# Fitting a minibinder to a DUF2203 protein from Caldivirga

A surface that mixes greasy and polar groups poses an awkward problem: a binder has to cover the hydrocarbon without stripping water from polar groups and leaving them unpaired. This site, on a DUF2203 domain-containing protein from Caldivirga, is such a surface, with leucine, isoleucine and methionine lying among histidine, serine, tyrosine and arginine.

Target sequence: MGRRRRRRTFTVDEANTVINEIRPILGGLMEAYRSGNLATIHEQSMWLIKLSRRLGFMINTRLGIVHFPTLYRGSYRVVLCYRYGEPRVMYWHWIDSHIRMRIRDVKLFGPSGGIKNEEAS

Starting minibinder, 66 residues: MTKIEFLSLLHQPEQFSENKKELKKELKKILKKRGNPSKQDLELVYSVLIGYGISKKEAKKFIKSV

This is the structural model for those sequences.
Amino acid sequence: MGRRRRRRTFTVDEANTVINEIRPILGGLMEAYRSGNLATIHEQSMWLIKLSRRLGFMINTRLGIVHFPTLYRGSYRVVLCYRYGEPRVMYWHWIDSHIRMRIRDVKLFGPSGGIKNEEAS
Amino acid sequence: MTKIEFLSLLHQPEQFSENKKELKKELKKILKKRGNPSKQDLELVYSVLIGYGISKKEAKKFIKSV
Repeated sequence: MGRRRRRRTFTVDEANTVINEIRPILGGLMEAYRSGNLATIHEQSMWLIKLSRRLGFMINTRLGIVHFPTLYRGSYRVVLCYRYGEPRVMYWHWIDSHIRMRIRDVKLFGPSGGIKNEEAS
Repeated sequence: MTKIEFLSLLHQPEQFSENKKELKKELKKILKKRGNPSKQDLELVYSVLIGYGISKKEAKKFIKSV
């Protein structure tokens, strides 16, 4: 009896945690492309790809673009979007669109879909 | 194609499904486009196979087959 795997989704905070960890690697990779350093391009790209598969995010290593699957108002067809050089994850878009929208409320993204299951303290 | 173009194609995981047969198909297409791949080109493809979770035995078999 097979059980359906849960889709990996990210909150904005989870996405930012990943970005903070990988940003130095992305920087080295972008520099390696600029200088034509083939060994570094390969090593850093494979490291990022292996991490992306383990954690469930998507990455374009050539362009330094990172997408995090997320849940927004009941839809899984949304990604959080980071482009190398940005200070943090600040944008989202529909998976079939290249038009990025500014994240205005981080609580709207992730497994809870903007619903906080916290009691008032 | 250039070495940088070859590397960038090897590193595009969005083109690869979780199905390892699809990964192998795509790598064969890239190698065909590369044309007459060098020993170093094949070492890079081996590294990609390992990075996507293909066993060393299967990866070596794939490299011998191309």

All structures and outcomes here were computed, so every verdict reflects a prediction and none a measured affinity. Each candidate was made from the working design, meaning the best one up to that point, and compared with it.

## 1. Leu7Gln and His11Tyr

Versus the starting design, Leu7Gln with His11Tyr was predicted to bind far worse. In the binder's first helix, Leu7 had rested against target Leu38, Ile41 and His42. Binder His11 had fitted among target Ile41, His42, Ser45 and Ile49, hydrogen bonding to His42 and Ser45 and making a backbone hydrogen bond with Thr61.

The variant could not be placed reliably and was dropped. A polar amide on a greasy patch or an oversized ring could each have been responsible.

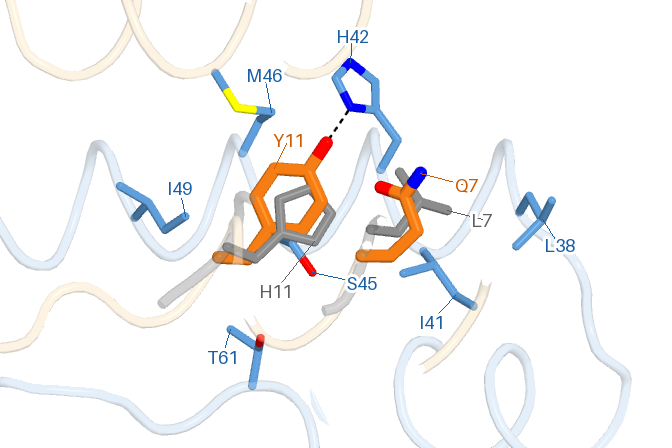
His11Tyr and Leu7Gln, with old side chains in gray, new ones in orange and target residues, including Leu38, Ile41, His42 and Ser45, in blue. These views use one predicted model apiece and draw its polar contacts as dashes; the text counts only contacts that most of the models share.

## 2. Glu14Leu

The Glu14Leu change helped predicted binding greatly. Glu14, in the first helix, had only grazed target Met58, whereas leucine settled against target Met46 and Ile49. Covering those nonpolar side chains with hydrocarbon, with no charge to bury, was the likely benefit.

The binder also shifted. Its Ile4 reached target Ile41, and its Gln15 gained contact with Ile49 and a backbone hydrogen bond to Arg53. Binder His11 gave up its contact with Ile41 and its bonds to Ser45 and Thr61. Leu14 was carried forward.

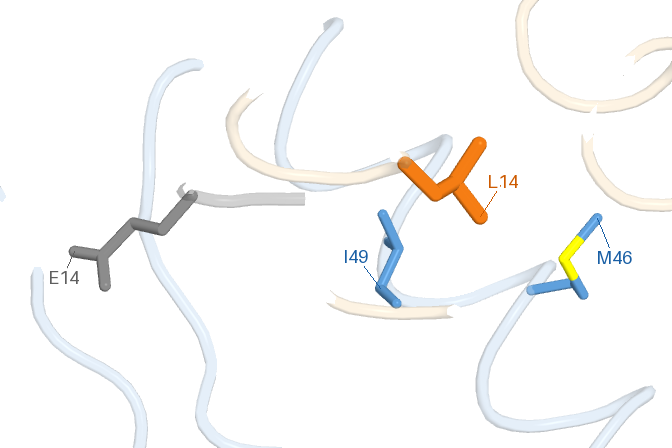
Glu14Leu beside target Met46 and Ile49, with the old binder laid onto the new pose.

## 3. Tyr52Gln

With Tyr52Gln in this binder, predicted binding went down. Tyr52, in the third helix, had leaned on target Arg53 and hydrogen bonded to it, while glutamine kept no stable contact. An aromatic ring offers arginine a broad, flat surface, which a flexible amide probably could not replace. Tyrosine stayed.

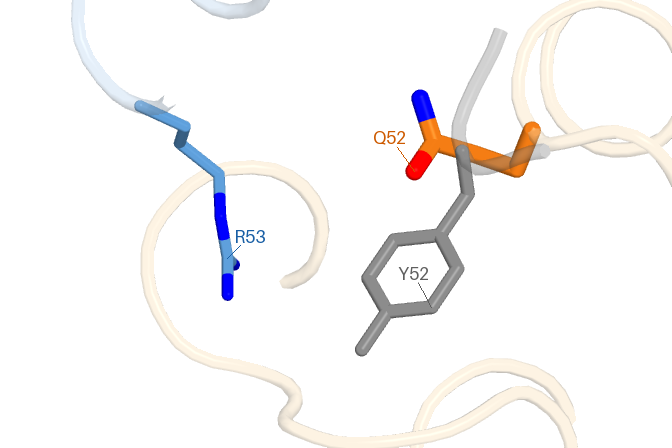
Tyr52Gln shown with target Arg53.

## 4. Ser8Asp

Ser8Asp rendered the binder more potent than the working design in the predictions. The short serine in the first helix had scarcely reached target Tyr33. Aspartate hydrogen bonded to that tyrosine and lay against both it and target Arg62.

A carboxylate is a good acceptor for a tyrosine hydroxyl, and the nearby arginine plausibly made its negative charge welcome. Asp8 joined Leu14 in the working design.

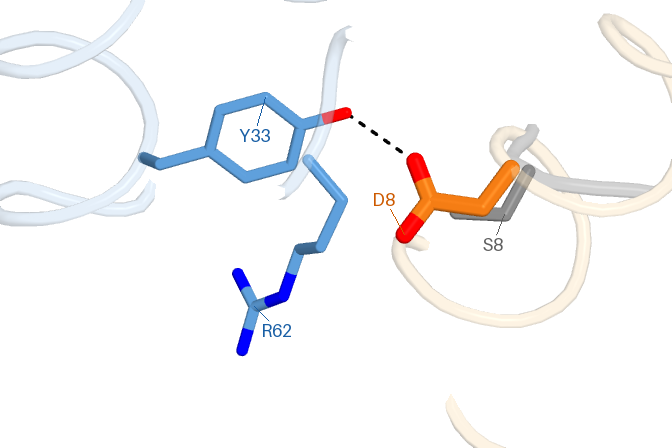
Ser8Asp with target Tyr33 and Arg62.

## 5. Tyr52Phe

Given Tyr52Phe, the variant was expected to roughly equal the working design in binding. By now binder Tyr52 rested on target Arg53 without a hydrogen bond, and phenylalanine brushed the same residue more lightly. Taken with the glutamine result, this suggested that the ring mattered more than the hydroxyl. The mutation was not adopted.

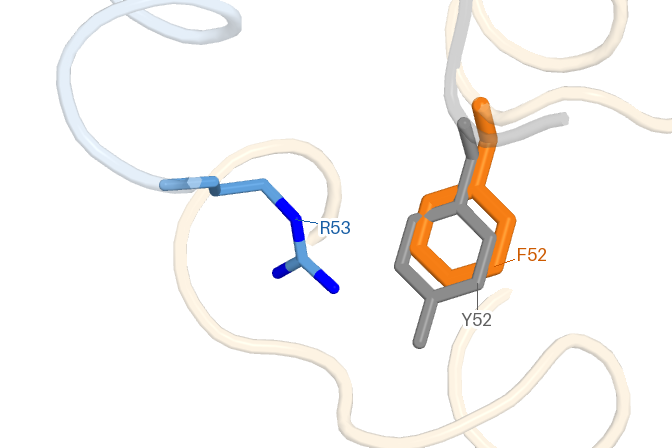
Tyr52Phe next to target Arg53.

## 6. Leu7Phe

Compared with the working design, Leu7Phe was predicted to bind far worse. Leucine had nestled among target Leu38, Ile41 and His42, and with phenylalanine no trustworthy binding arrangement emerged. Both side chains are hydrophobic, so the likely problem was shape: a rigid, larger ring may not fit where a branched chain did. Leu7 was retained.

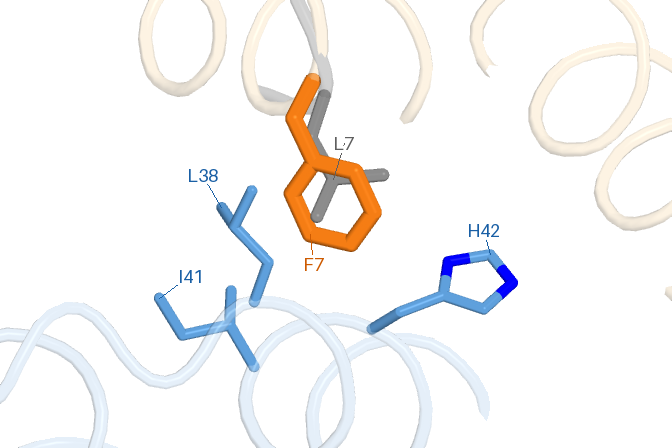
Leu7Phe with target Leu38, Ile41 and His42.

## 7. Lys3Met and Phe16Trp

Together, Lys3Met and Phe16Trp were about neutral for computed binding. Both first-helix positions kept their partners, with residue 3 against target Leu38 and residue 16 against target Met58. Binder Ile4 also picked up contact with Leu38, to no evident benefit.

Methionine may simply have done what the hydrocarbon stem of lysine already did, and the larger ring found no new partner. Neither mutation was kept.

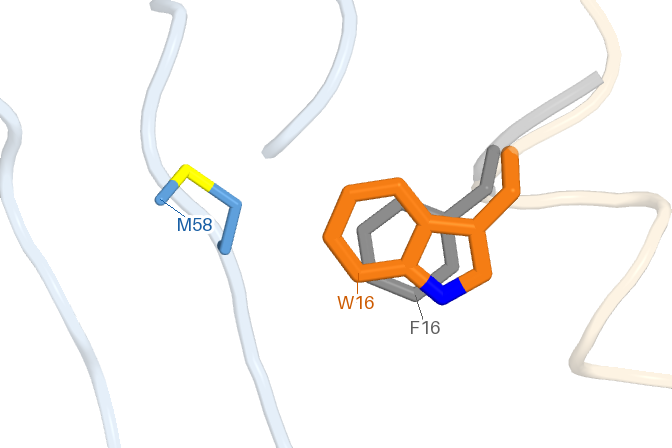
Phe16Trp beside target Met58.

## 8. Ser17Asp

When Ser17Asp was made, modelled binding went down sharply. Ser17, in the loop after the first helix, had made a backbone hydrogen bond with target Arg53, and aspartate held no lasting contact. A salt bridge gained between binder Asp8 and target Arg62 did not compensate.

An acid near arginine might look attractive, but side chains also influence loop shape, and aspartate may have drawn the backbone out of position. Serine stayed.

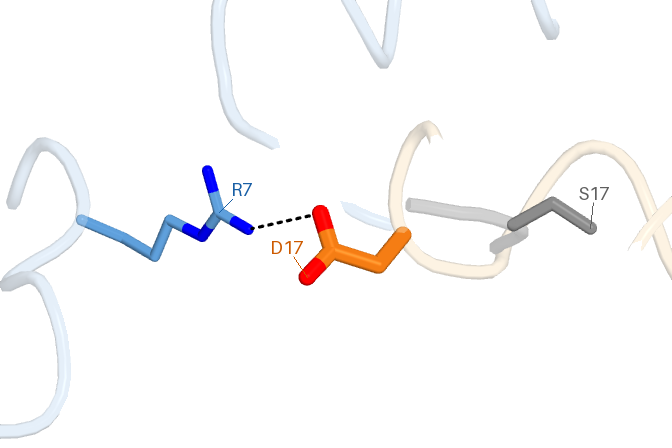
Ser17Asp shown with target Arg7.

## 9. Leu7Pro

Leu7Pro left the binder far less potent than the working design, according to the prediction. Leucine's fit against target Leu38, Ile41 and His42 gave way to a complex too uncertain to interpret. Proline lacks the backbone NH needed within a helix and has a shorter reach, so it probably harmed both the helix and the fit. The candidate was set aside.

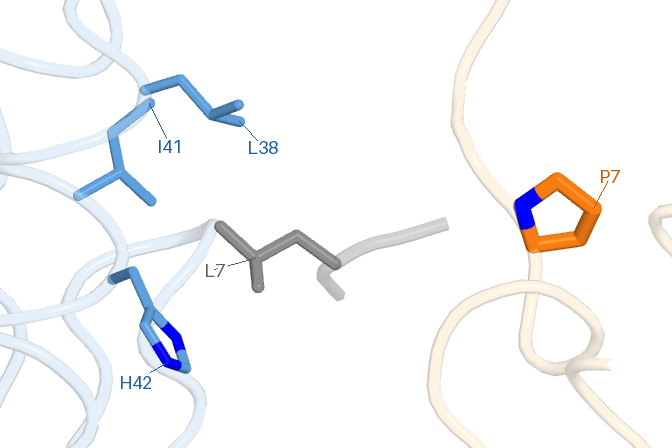
Leu7Pro with target Leu38, Ile41 and His42, the variant laid onto the earlier design's pose.

## 10. Gln15Asn

Given Gln15Asn, the variant was expected to fall far short of the working design in binding. Gln15, late in the first helix, had touched target Ile49, made a backbone hydrogen bond with Arg53 and hydrogen bonded to the backbone of Ile59, in a target strand. Asparagine kept only the Ile49 contact.

It carries the same amide on a chain shorter by one methylene, so it probably could not span the gap to the strand. Gln15 remained.

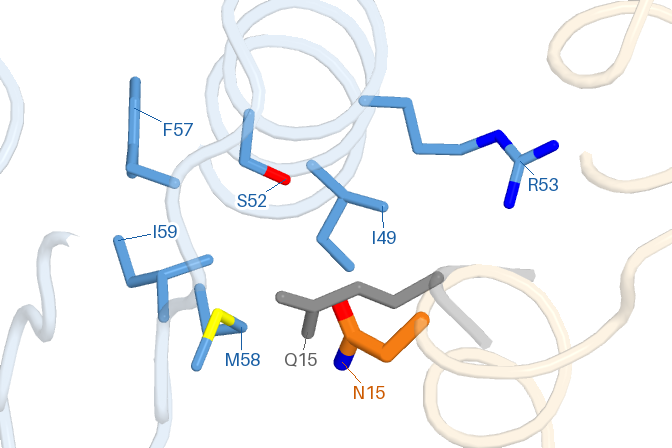
Gln15Asn among target residues including Ile49, Arg53 and Ile59.

## 11. Gln40Tyr

Versus the working design, Gln40Tyr was predicted to bind about equally well. Gln40, in the third helix, had skimmed target Leu38, and tyrosine made similarly faint contact with Leu38 and Ala39. The position seemed too peripheral for a larger side chain to bury much surface, and glutamine was kept.

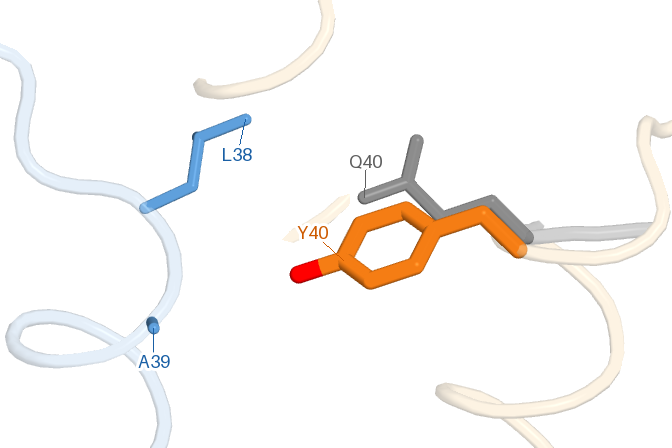
Gln40Tyr near target Leu38 and Ala39.

## 12. Ile4Val and Leu44Gln

The combination of Ile4Val and Leu44Gln was roughly neutral for predicted binding. In the first helix, Ile4 had contacted target Tyr33 and Ile41, and the smaller valine kept only Tyr33. In the third helix, glutamine lay against target His42 as Leu44 had.

The reach from position 4 to Ile41 thus looked dispensable, and histidine, being partly polar, may accept either neighbour. Neither mutation was carried forward.

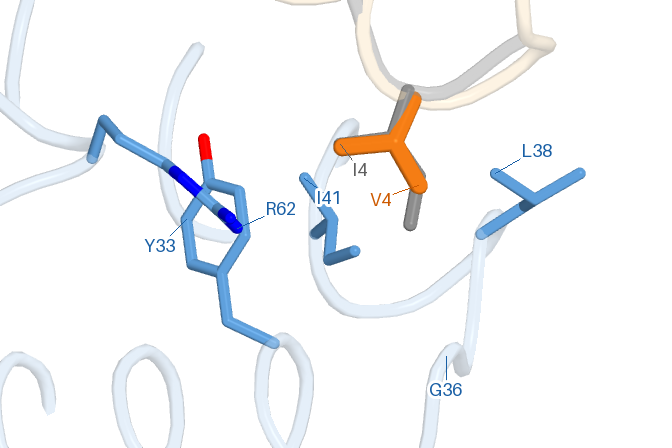
Ile4Val with target residues including Tyr33, Leu38 and Ile41.

## 13. His11Phe and Tyr52Met

With His11Phe and Tyr52Met in the binder, computed binding fell steeply. Phe11 still touched target Ser45 and Ile49 but lost histidine's hydrogen bond and packing with target His42. Binder Leu44 also lost His42, while Met52 lay against target Arg53 as tyrosine had. Binder Asp8 gained a salt bridge to Arg62.

Phenylalanine has no ring nitrogen for hydrogen bonding, which made the loosened hold on His42 a plausible cause. Removing the ring at position 52 could also have contributed. Both mutations were discarded.

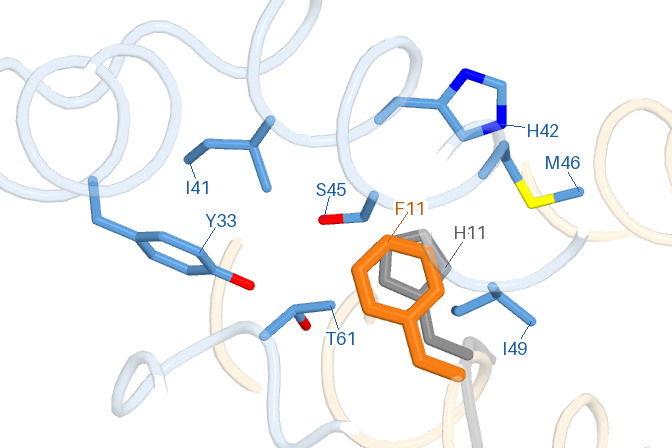
His11Phe among target residues including His42, Ser45 and Ile49.

## 14. Gln15Glu

Gln15Glu was predicted to render the binder far less potent than the working design. Glutamate preserved the contact with target Ile49 and the hydrogen bonds involving Arg53 and the Ile59 backbone, so the contacts did not explain the loss.

One possibility was the cost of removing water from a charged group beside isoleucine and the strand backbone. Glutamine stayed, its length and neutral amide both apparently useful.

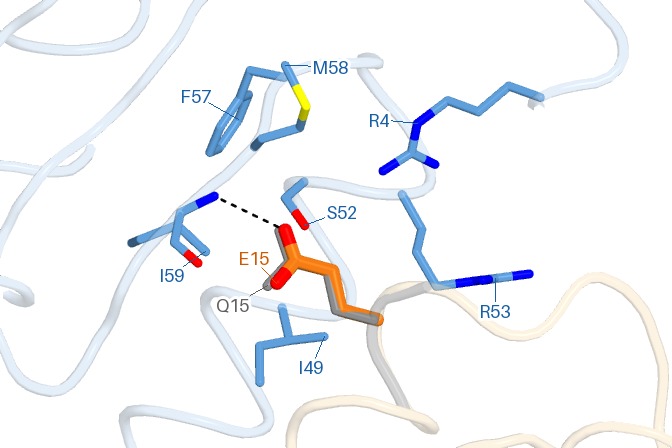
Gln15Glu with target residues including Ile49, Arg53 and Ile59.

## 15. Pro13Ala and Leu44Phe

Given Pro13Ala and Leu44Phe, the variant was expected to surpass the working design in binding. Binder Leu44 had touched only target His42, while phenylalanine spanned His42 and Leu38. Position 13 had no persistent target contact before or after. Elsewhere, binder His11 regained target Ile41, and binder Asp8 stopped packing against Tyr33.

The broader ring may have covered more of the target helix, and alanine may have steadied the binder's first helix by replacing proline. Neither was tested alone, and both were carried forward.

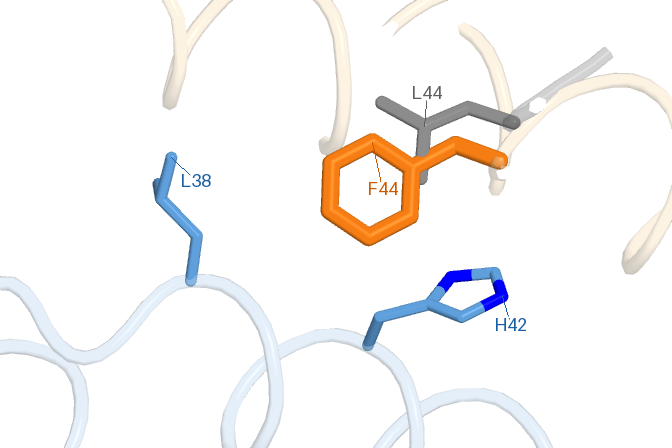
Leu44Phe beside target Leu38 and His42.

## 16. Leu7Lys and Gln15Asp

Against the working design, Leu7Lys with Gln15Asp was predicted to bind far worse. Binder Leu7 had covered target Leu38, Ile41 and His42, and binder Gln15 had engaged Ile49, Arg53 and Ile59. The variant had no dependable placement on the target.

Lysine brought charge to a largely nonpolar patch, while aspartate combined asparagine's short reach with glutamate's charge. Either might have been enough, and neither was kept.

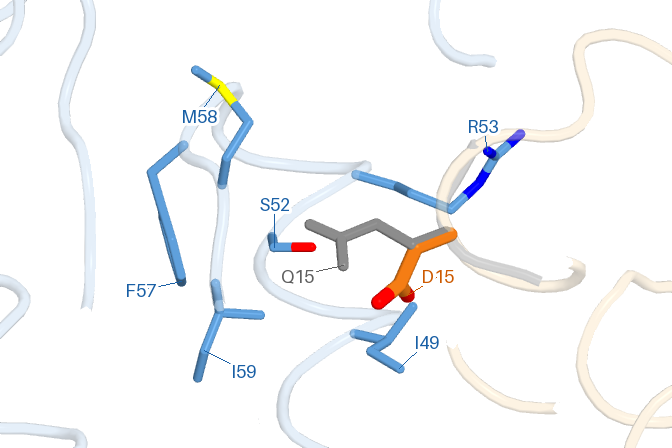
Gln15Asp with target residues including Ile49, Arg53 and Ile59, the variant laid onto the earlier design's pose.

## The resulting design and the target's preferences

The best design overall was candidate 15, carrying Ser8Asp, Pro13Ala, Glu14Leu and Leu44Phe. It was predicted to bind far better than the start, with a confidently modelled interface.

Final sequence: MTKIEFLDLLHQALQFSENKKELKKELKKILKKRGNPSKQDLEFVYSVLIGYGISKKEAKKFIKSV

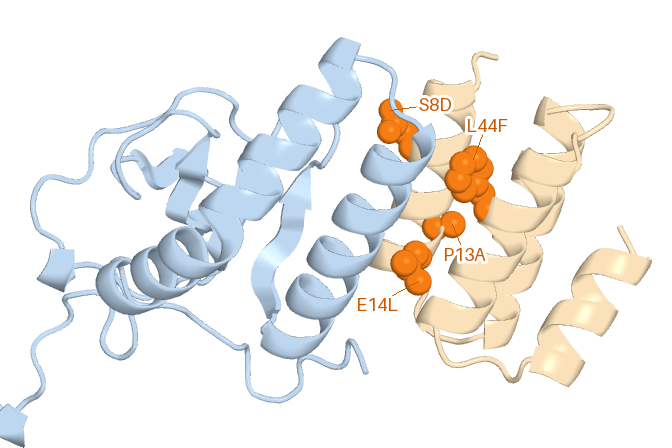
The whole final complex, with the target in pale blue, the binder in pale orange and side chains that differ from the start as orange spheres.

The predictions favored an interface carried mainly by the binder's first helix, with leucine at position 7 against target Leu38, Ile41 and His42, and leucine at 14 against Met46 and Ile49. Around these they favored closely matched polar groups: aspartate at 8 for target Tyr33 and Arg62, glutamine at 15 for the Ile59 backbone, and serine at 17 for the loop's backbone bond to Arg53. Histidine at 11, bonded to target His42, looked worth keeping, although it was never changed alone.

In the third helix, they favored phenylalanine at 44, tested together with alanine at 13 in the first, while the unvaried Ser47 hydrogen bonded to target His42. An aromatic ring at binder position 52 fared better than glutamine, though it was not among the final contacts. Binder positions 3, 4, 16 and 40 tolerated the mutations tried.

The predictions argued against phenylalanine or proline at binder position 7, a shorter or acidic side chain at 15, and aspartate at 17. On the weaker evidence of paired mutations, they also disfavored polar or charged residues at 7 and larger aromatic rings at 11.